Side-chain replacements in a nanobody modelled against a protein kinase

The target was a eukaryotic non-specific serine/threonine protein kinase, represented by a sequence covering part of the protein. The site was a patch of helices and neighbouring loops.

Target sequence: MIEGRMHDEKVDLWSLGVLCYEFLVGKPPFETNTYQETYQRISRVEYTFPDFVTEGARDLISRLLLHNPSQRSTLREVLKHPWITANSSKPNCQKGKESTSKQS

Starting nanobody (VHH) sequence: QVKLEESGGGLVQAGGSLRLSCAASGSTAYLFPHGWFRQAPGKEREFVADISIPYGGPYYADSVKGRFTIYRDNYKNTVYLQMNSLKPEDTAVYYCNAMDYYLGYHYWGQGTQVTVSS

Folding the sequences together gives this model.
Amino acid sequence: MIEGRMHDEKVDLWSLGVLCYEFLVGKPPFETNTYQETYQRISRVEYTFPDFVTEGARDLISRLLLHNPSQRSTLREVLKHPWITANSSKPNCQKGKESTSKQS
Amino acid sequence: QVKLEESGGGLVQAGGSLRLSCAASGSTAYLFPHGWFRQAPGKEREFVADISIPYGGPYYADSVKGRFTIYRDNYKNTVYLQMNSLKPEDTAVYYCNAMDYYLGYHYWGQGTQVTVSS
């Protein structure tokens, strides 16, 4: 069903996954210099996490970076995700590197 | 900044073929054309064909299955719609749809006219 899944048009949860990765890592997950290689990485969901990214953050991002929109976490589920709730009093997605001492 | 360049429309006799193309360009490498919609005069825009990132496609409207084929060229960041066995009812303005996988927005082209004469 295309029309029923077009989105909640103002929020694209795939893009939330991209931005969350970028805030933690300092660059987006599929970044390359060409459309061809970027398309290939997106198509294969081909990205890696640096060692400093916690398991909770990895789990959250992996639930957002899925091609089938119906399989992605909803915004409501994101807000209840254990990594989010464990760190929600003062979320620290900016600058990423400093947060390695504040794992879930 | 985002540009969707549609081409390949025109006038063709019933039973003929056309190939539409939609090339996306912009400042990011995350913008990819995905599909086509069409709108005939006085009618609502309707879905024609879509090819998602390789998982989960291609998809076609019932009215074009077996006659139209959607495919892409990754080097040119271009999606194509091969339209065979064209009928007068295929006459419409065809619009390309693209998605920016960084921003999550959908973009529409200006449209290209396809006219099929009987």

The helical part of the site included the target's Trp14, Ser15, Val18, Glu22, Tyr35, Gln36, Thr38, Tyr39, Ile42 and Ser43. Its loops supplied Pro28 through Thr34, along with His67, Asn68 and Arg72. Numbering runs sequentially along each chain and follows no antibody scheme.

Every structure and outcome here was computed, not measured, with each effect resting on a prediction of the interface. The starting design, which could not be placed reliably on the target, was the first running best.

After Y30H+Y55L, the predicted affinity for the target was lower. The replacements put a smaller, more polar ring in CDR1 and an aliphatic side chain in CDR2. Neither this candidate nor the starting design had a dependable pose, so contacts could not explain the drop.

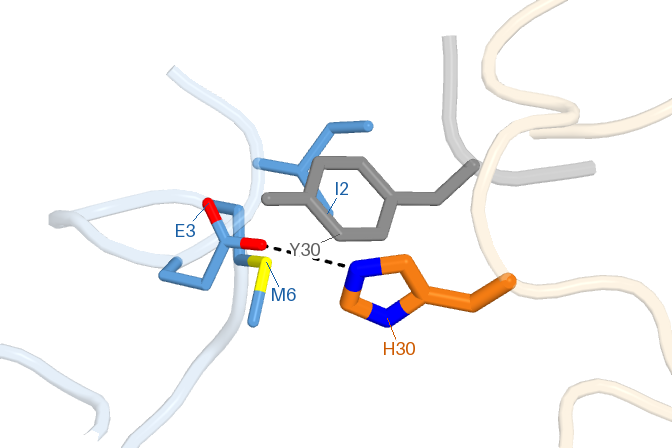
Y30H near target Ile2, Glu3 and Met6, with the old binder laid onto the new pose and, as in all close-ups, the old side chain gray, the new one orange and target residues blue. Only one of the repeated predictions is pictured each time, with dashes for its possible hydrogen bonds; only those that persist from model to model count as bonds in the text.

When Y101V was introduced, binding was predicted to weaken. A large CDR3 aromatic became a short, branched side chain, but the placement remained too uncertain to say what had been lost.

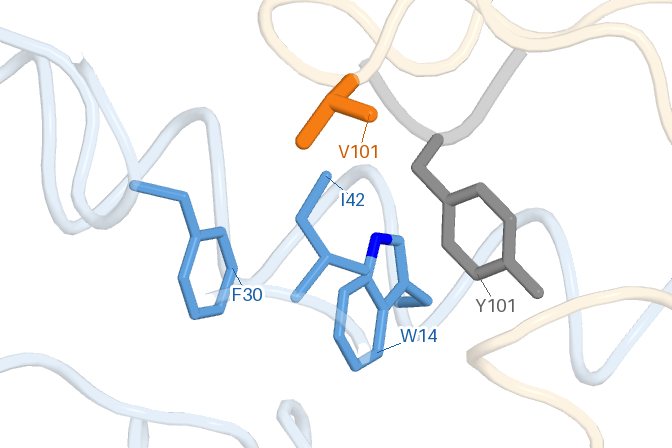
Y101V with target Trp14, Phe30 and Ile42.

The Y30N+L31S candidate looked like a step backward in the prediction. Both replacements made CDR1 smaller and more polar. There was again no trustworthy pose, and their effects could not be separated.

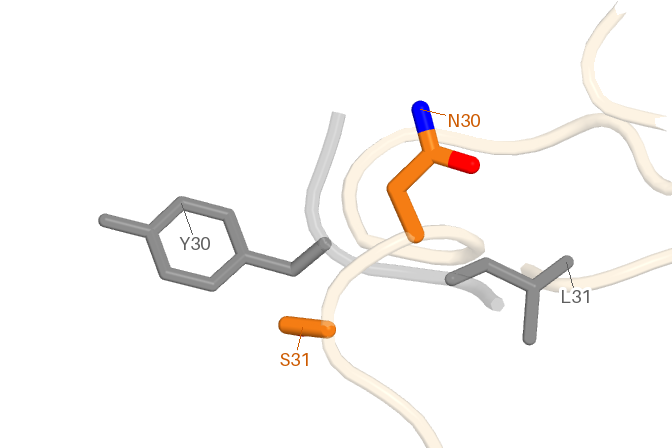
Y30N+L31S, with the old binder laid onto the new pose and no target residue close enough to be drawn.

Y101F+Y102R came out behind the running best in predicted binding. It removed a hydroxyl from one CDR3 tyrosine and replaced its neighbour with a flexible, positively charged side chain. The complex stayed unresolved and offered no structural explanation.

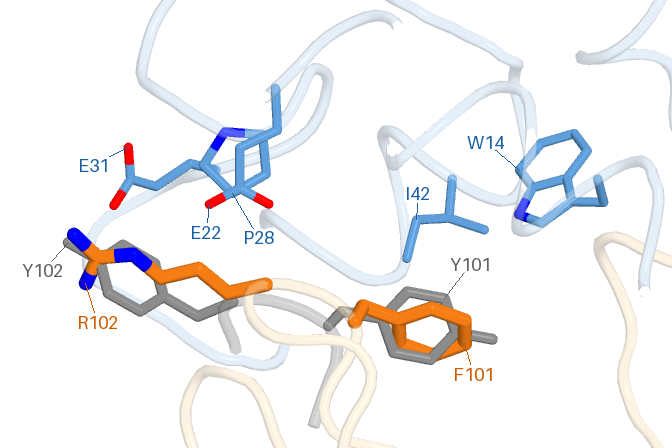
Y101F+Y102R with target Trp14, Glu22, Pro28, Glu31 and Ile42, the old binder laid onto the new pose.

Between F32L+Y101F and the running best, the computed advantage went to the running best. Both positions stayed hydrophobic, with CDR1 losing a ring and CDR3 a hydroxyl. No reliable contacts emerged, and the starting design was kept.

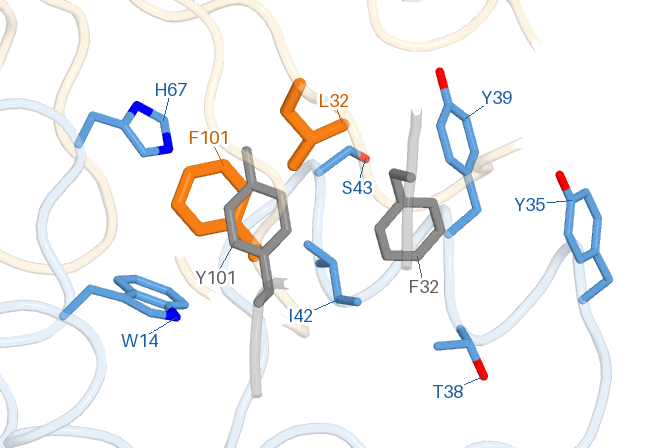
F32L+Y101F with target Trp14, Tyr35, Thr38, Tyr39, Ile42, Ser43 and His67.

Swapped into the running best, H34E+M99L boosted predicted binding. The nanobody now took up a credible pose, although neither Glu34 in CDR1 nor Leu99 in CDR3 touched the target consistently. The contacts therefore did not explain the gain; one or both replacements may have helped shape the binding loops. Both were carried forward.

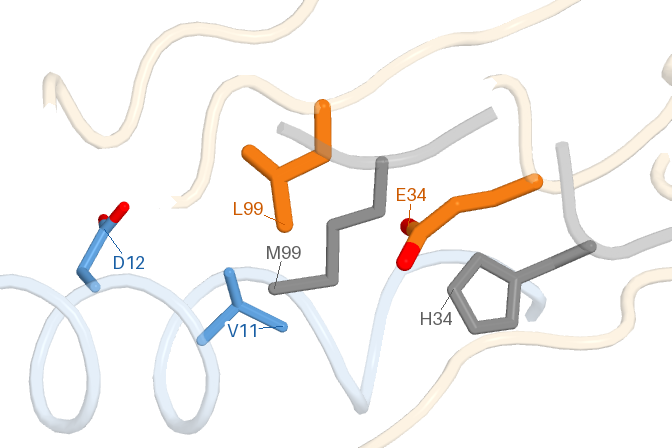
H34E+M99L with target Val11 and Asp12.

After S52H, the predicted affinity was about the same. This CDR2 position had no lasting contact with the target as either serine or histidine. Elsewhere, the binder's Tyr30 gained a hydrogen bond to the backbone of target Pro29, without a clear benefit. Ser52 was retained.

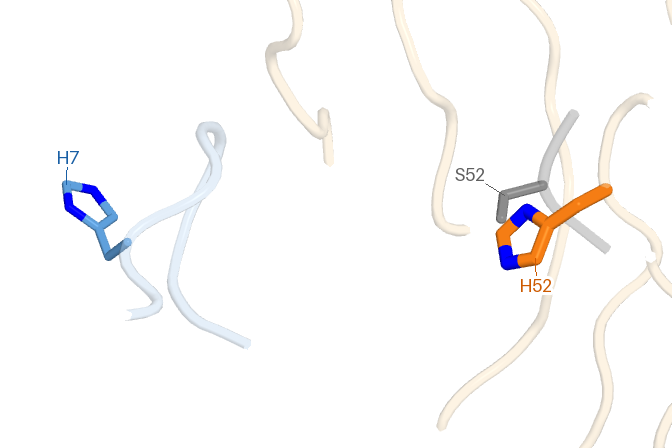
S52H with target His7.

With P54H introduced, binding was predicted to improve. Pro54 in CDR2 had only grazed the target's His67, Asn68, Pro69 and Arg72. His54 lay against target Trp14 and Pro69 and hydrogen-bonded to target Arg72, while the binder's Tyr30 gained the bond to the backbone of target Pro29. Histidine reaches farther than proline and combines a flat face with polar nitrogens, which plausibly suited this partly aromatic, partly polar surface. The candidate became the running best.

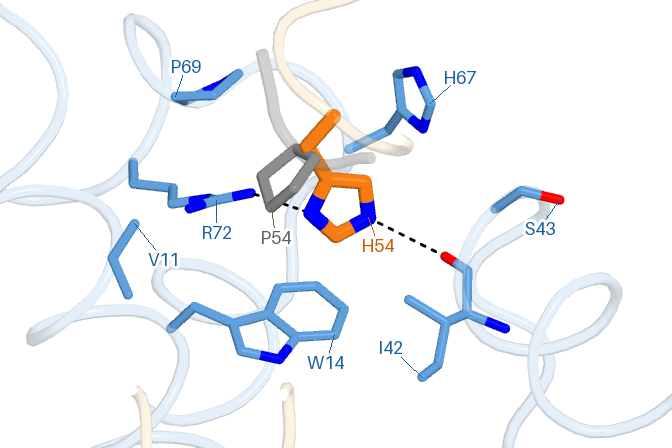
P54H with target Val11, Trp14, Ile42, Ser43, His67, Pro69 and Arg72.

The Y101S candidate looked like a setback for predicted binding. Tyr101 had rested against target Trp14 and Ile42 and hydrogen-bonded to Trp14 through its own backbone. Serine made a hydrogen bond to Trp14 but covered neither residue. The binder's Tyr55 picked up contact with target Asp8, but its Tyr30 lost the bond to target Pro29 and its Ile53 left target Ser43. A small polar group apparently could not stand in for the ring on this hydrophobic patch.

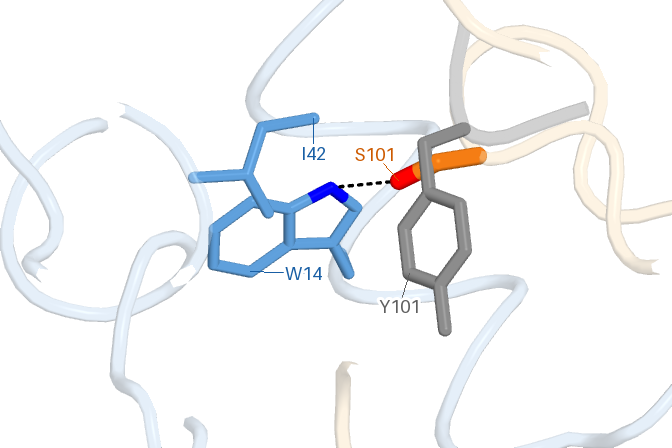
Y101S with target Trp14 and Ile42.

F32V+I53V fell behind the running best in the prediction. The binder's Phe32 had spanned target Tyr35, Thr38, Tyr39 and Ile42, whereas valine reached only Tyr39. At binder position 53, valine kept target Tyr39 and Ser43 and met His67, but lost Ile42. The pose shifted, breaking the backbone hydrogen bonds from binder Gly26 and Thr28 to target Tyr35 and a contact between binder Leu99 and target Val11. Together, the shorter side chains probably left too little bulk against this helix.

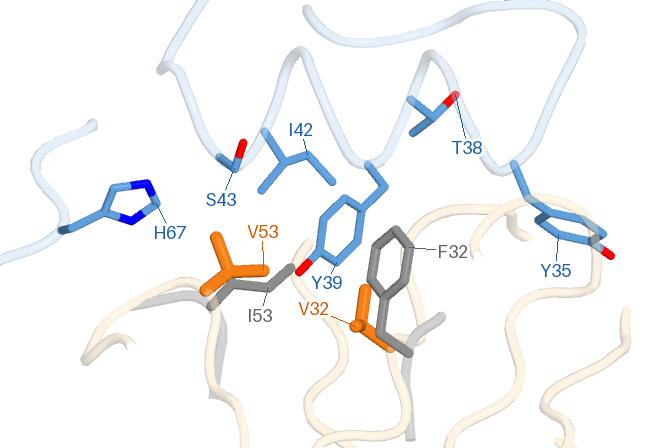
F32V+I53V with target Tyr35, Thr38, Tyr39, Ile42, Ser43 and His67.

Comparing Y30D+Y102F with the running best gave a large predicted advantage to the running best. The binder's Tyr30 had nestled among target Pro28, Phe30, Thr38 and Ile42, hydrogen-bonding to the backbone of Pro29 and Glu31. Its Tyr102 had covered target Val18, Leu19, Glu22 and Pro28 and hydrogen-bonded to Glu22. The candidate could no longer be placed reliably. Aspartate would bring charge into a largely nonpolar pocket, and phenylalanine lacks the hydroxyl for Glu22, so either could have contributed.

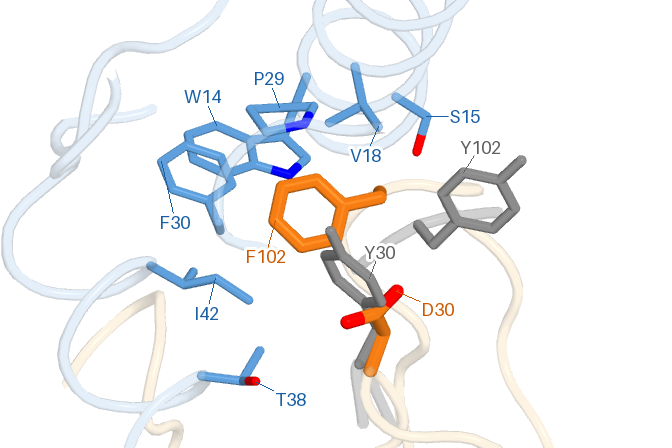
Y30D+Y102F with target Trp14, Ser15, Val18, Pro29, Phe30, Thr38 and Ile42, the variant laid onto the earlier design's pose.

Placed in the running best, Y30M+Y55L impaired predicted binding. Met30 still touched target Pro28 and Phe30, but lost Thr38, Ile42 and the hydrogen bonds to the loop backbone. Leu55 made no persistent contact, whereas Tyr55 had lain against target His7 and Pro69 and bonded to the His7 backbone. Both replacements gave up a ring and a hydroxyl, and the cost could not be divided between them.

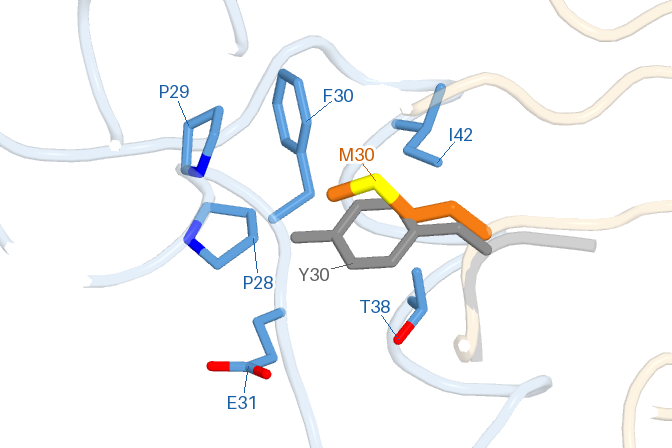
Y30M with target Pro28, Pro29, Phe30, Glu31, Thr38 and Ile42.

After G26R+Y102D, the predicted affinity was far lower, and the pose became undefined. The backbone of Gly26 in CDR1 had hydrogen-bonded to target Tyr35, an arrangement that a bulky arginine might disturb. Aspartate at binder position 102 removed the ring and would have set a negative charge near target Glu22. Both explanations were plausible, but neither was isolated.

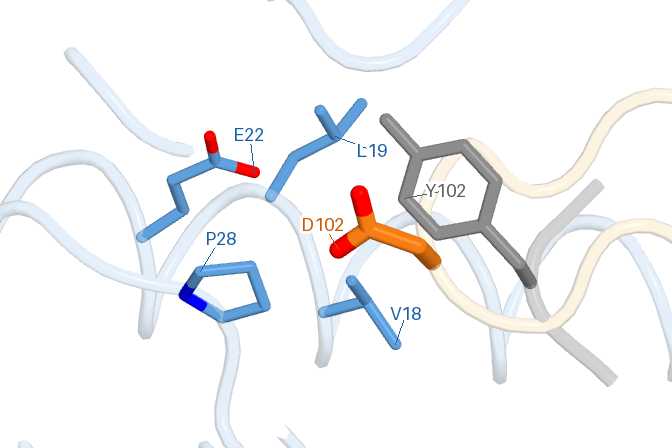
Y102D with target Val18, Leu19, Glu22 and Pro28.

Introducing Y101I was predicted to weaken binding. Isoleucine preserved the contacts with target Trp14 and Ile42, including the backbone hydrogen bond to Trp14. The losses appeared in CDR1, where Gly26 lost its bond to target Tyr35 and Tyr30 lost its bonds to target Pro29 and Glu31. Hydrophobicity alone seemed insufficient, perhaps because the shape of Tyr101 helped seat the neighbouring loop.

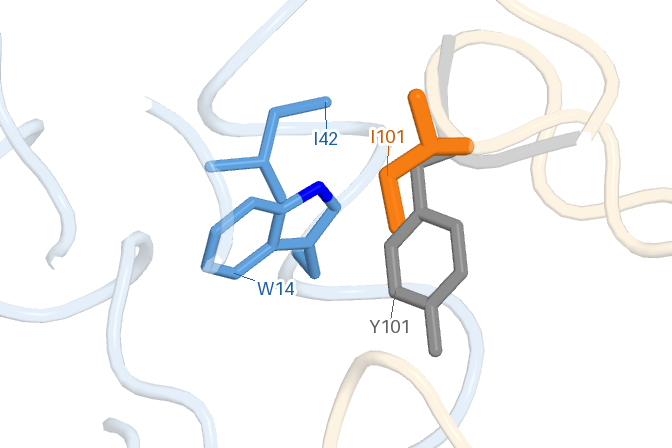
Y101I with target Trp14 and Ile42.

The A29L+Y55T candidate looked like an improvement in the prediction. Leu29 in CDR1 kept alanine's contacts with target Thr34 and Tyr35 and extended to Asn33. Thr55 gave up the tyrosine's contacts with target His7 and Pro69. The binder's His54 gained a hydrogen bond to target His67, while its Leu99 moved off target Val11. Wider coverage by leucine or a repositioned CDR2 could have produced the gain, and the Tyr55 contacts were evidently dispensable in this combination. Both replacements entered the running best.

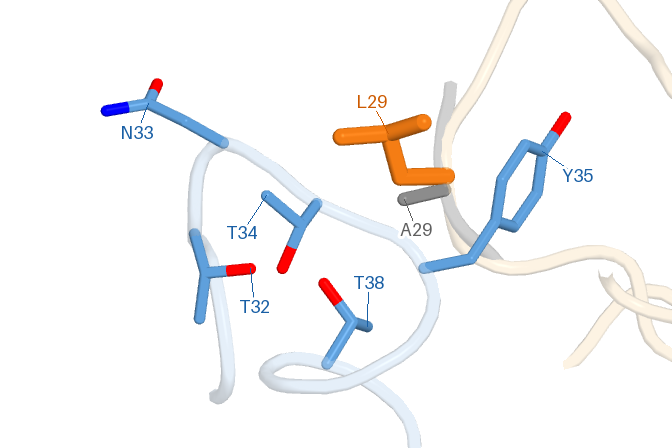
A29L with target Thr32, Asn33, Thr34, Tyr35 and Thr38.

Y102S came out far behind the running best in predicted binding. Tyr102 had contacted target Val18, Glu22 and Pro28 and hydrogen-bonded to Glu22; serine touched only Pro28. The bonds from binder Tyr30 to target Pro29 and Glu31, and from binder His54 to target His67, also disappeared. Serine has a hydroxyl too, but the site seemed to need the long ring that covered nonpolar surface and carried that hydroxyl out to the glutamate.

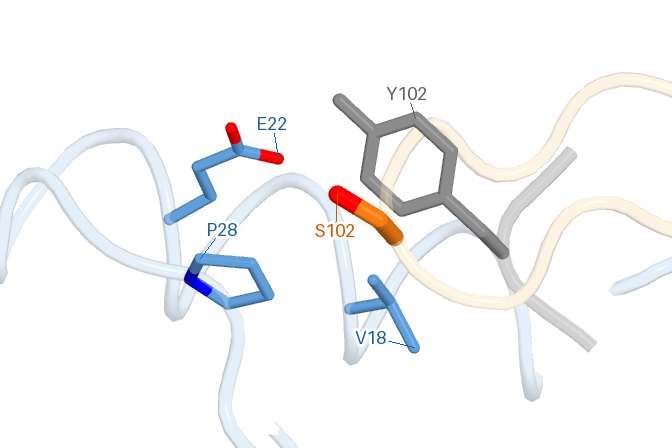
Y102S with target Val18, Glu22 and Pro28.

For L29T+Y101E against the running best, the computed advantage lay with the running best. Thr29 maintained contact with target Asn33, Thr34 and Tyr35 and added hydrogen bonds to Thr38 and the Thr32 backbone. Glu101 hydrogen-bonded to target Trp14 and touched Ile42, but no longer lay against the tryptophan. The added polar bonds did not rescue the pair. Losing the ring at position 101 was a likely cause, though the threonine was not tested alone.

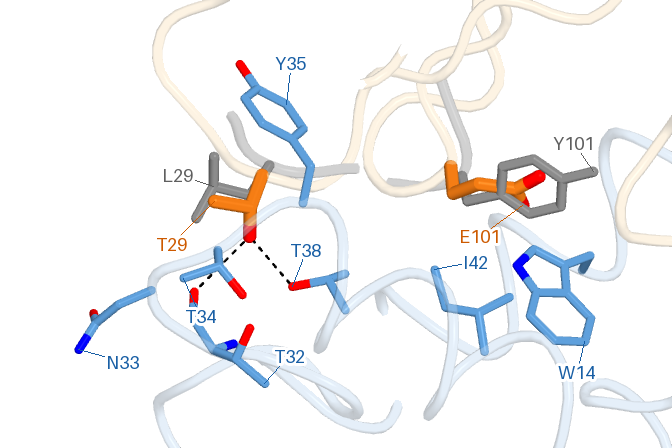
L29T+Y101E with target Trp14, Thr32, Asn33, Thr34, Tyr35, Thr38 and Ile42.

Swapped into the running best, I53L left predicted binding essentially unchanged. Leucine met the same target residues as isoleucine: Tyr39, Ile42, Ser43 and His67. This CDR2 position appeared to tolerate different branching at equal size and hydrophobicity. Ile53 stayed.

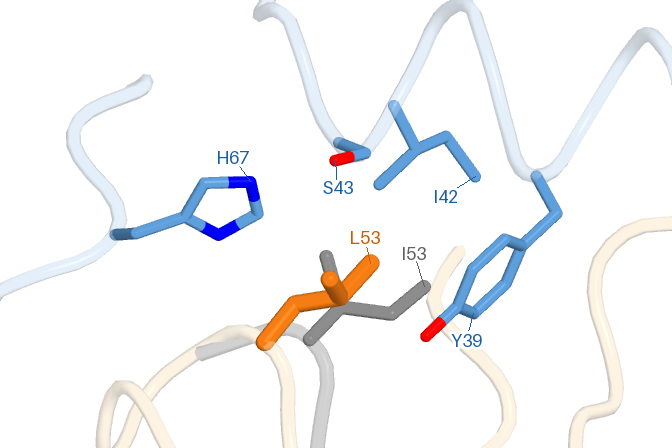
I53L with target Tyr39, Ile42, Ser43 and His67.

After Y101R, the predicted affinity was much lower. The backbone hydrogen bond to target Trp14 survived, but the side chain no longer settled against Trp14 or Ile42. A flexible, charged group was presumably a poor match for the hydrophobic surface that the tyrosine ring had covered.

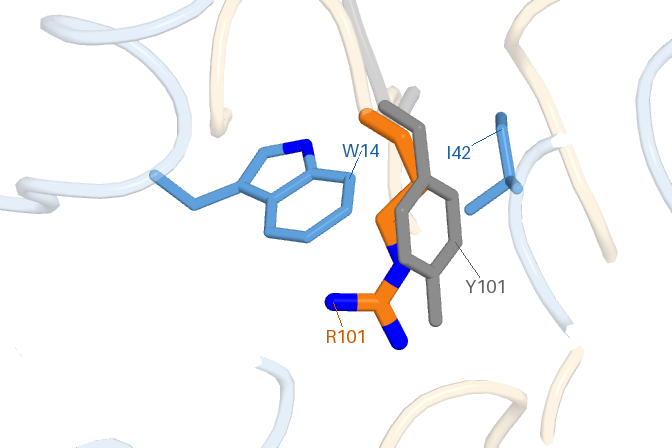
Y101R with target Trp14 and Ile42.

The best design overall carried A29L+H34E+P54H+Y55T+M99L. It was predicted to bind far better than the starting design, with moderate confidence in the modelled interface.

Final sequence: QVKLEESGGGLVQAGGSLRLSCAASGSTLYLFPEGWFRQAPGKEREFVADISIHTGGPYYADSVKGRFTIYRDNYKNTVYLQMNSLKPEDTAVYYCNALDYYLGYHYWGQGTQVTVSS

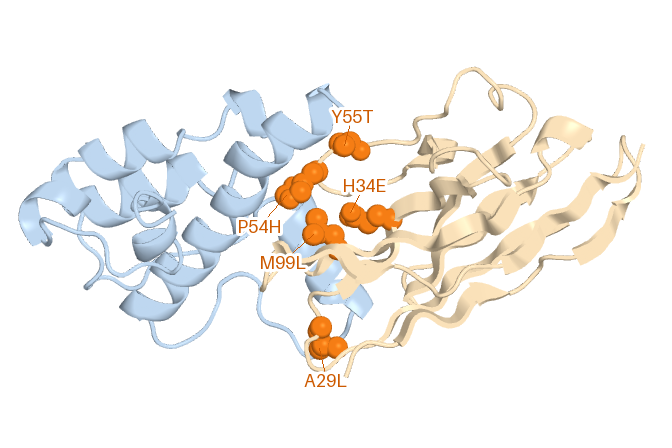
The whole final complex, with the target pale blue, the binder pale orange and the side chains that differ from the start as orange spheres.

The predictions favored a binder that kept its aromatic core. In CDR3, Tyr102 supplied a ring for target Val18 and Pro28 and a hydrogen bond to Glu22, while Tyr101 covered target Trp14 and Ile42. In CDR1, Tyr30 combined contact with target Pro28, Thr38 and Ile42 with bonds to the loop backbone, and Phe32 spanned the helix face from target Tyr35 to Ile42. The evidence was most direct for positions 101 and 102, since positions 30 and 32 were only changed alongside others.

Around that core, the predictions favored isoleucine or leucine at binder position 53 and histidine at 54, which finished against target Trp14 and hydrogen-bonded to His67. Leu29 with Thr55, and Glu34 with Leu99, were favored as pairs. The modelled interface also used backbone bonds from binder Gly26 and Thr28 to target Tyr35 and from binder Gly104 to target Ser15. The nanobody's framework residues Arg72, Asn74, Tyr75 and Asn77 lay along target Tyr35, Gln36 and Tyr39, but were not varied. The predictions disfavored small, aliphatic or charged substitutes for the core aromatics, shortening positions 32 and 53 together, and trading ring contact for extra hydrogen bonds.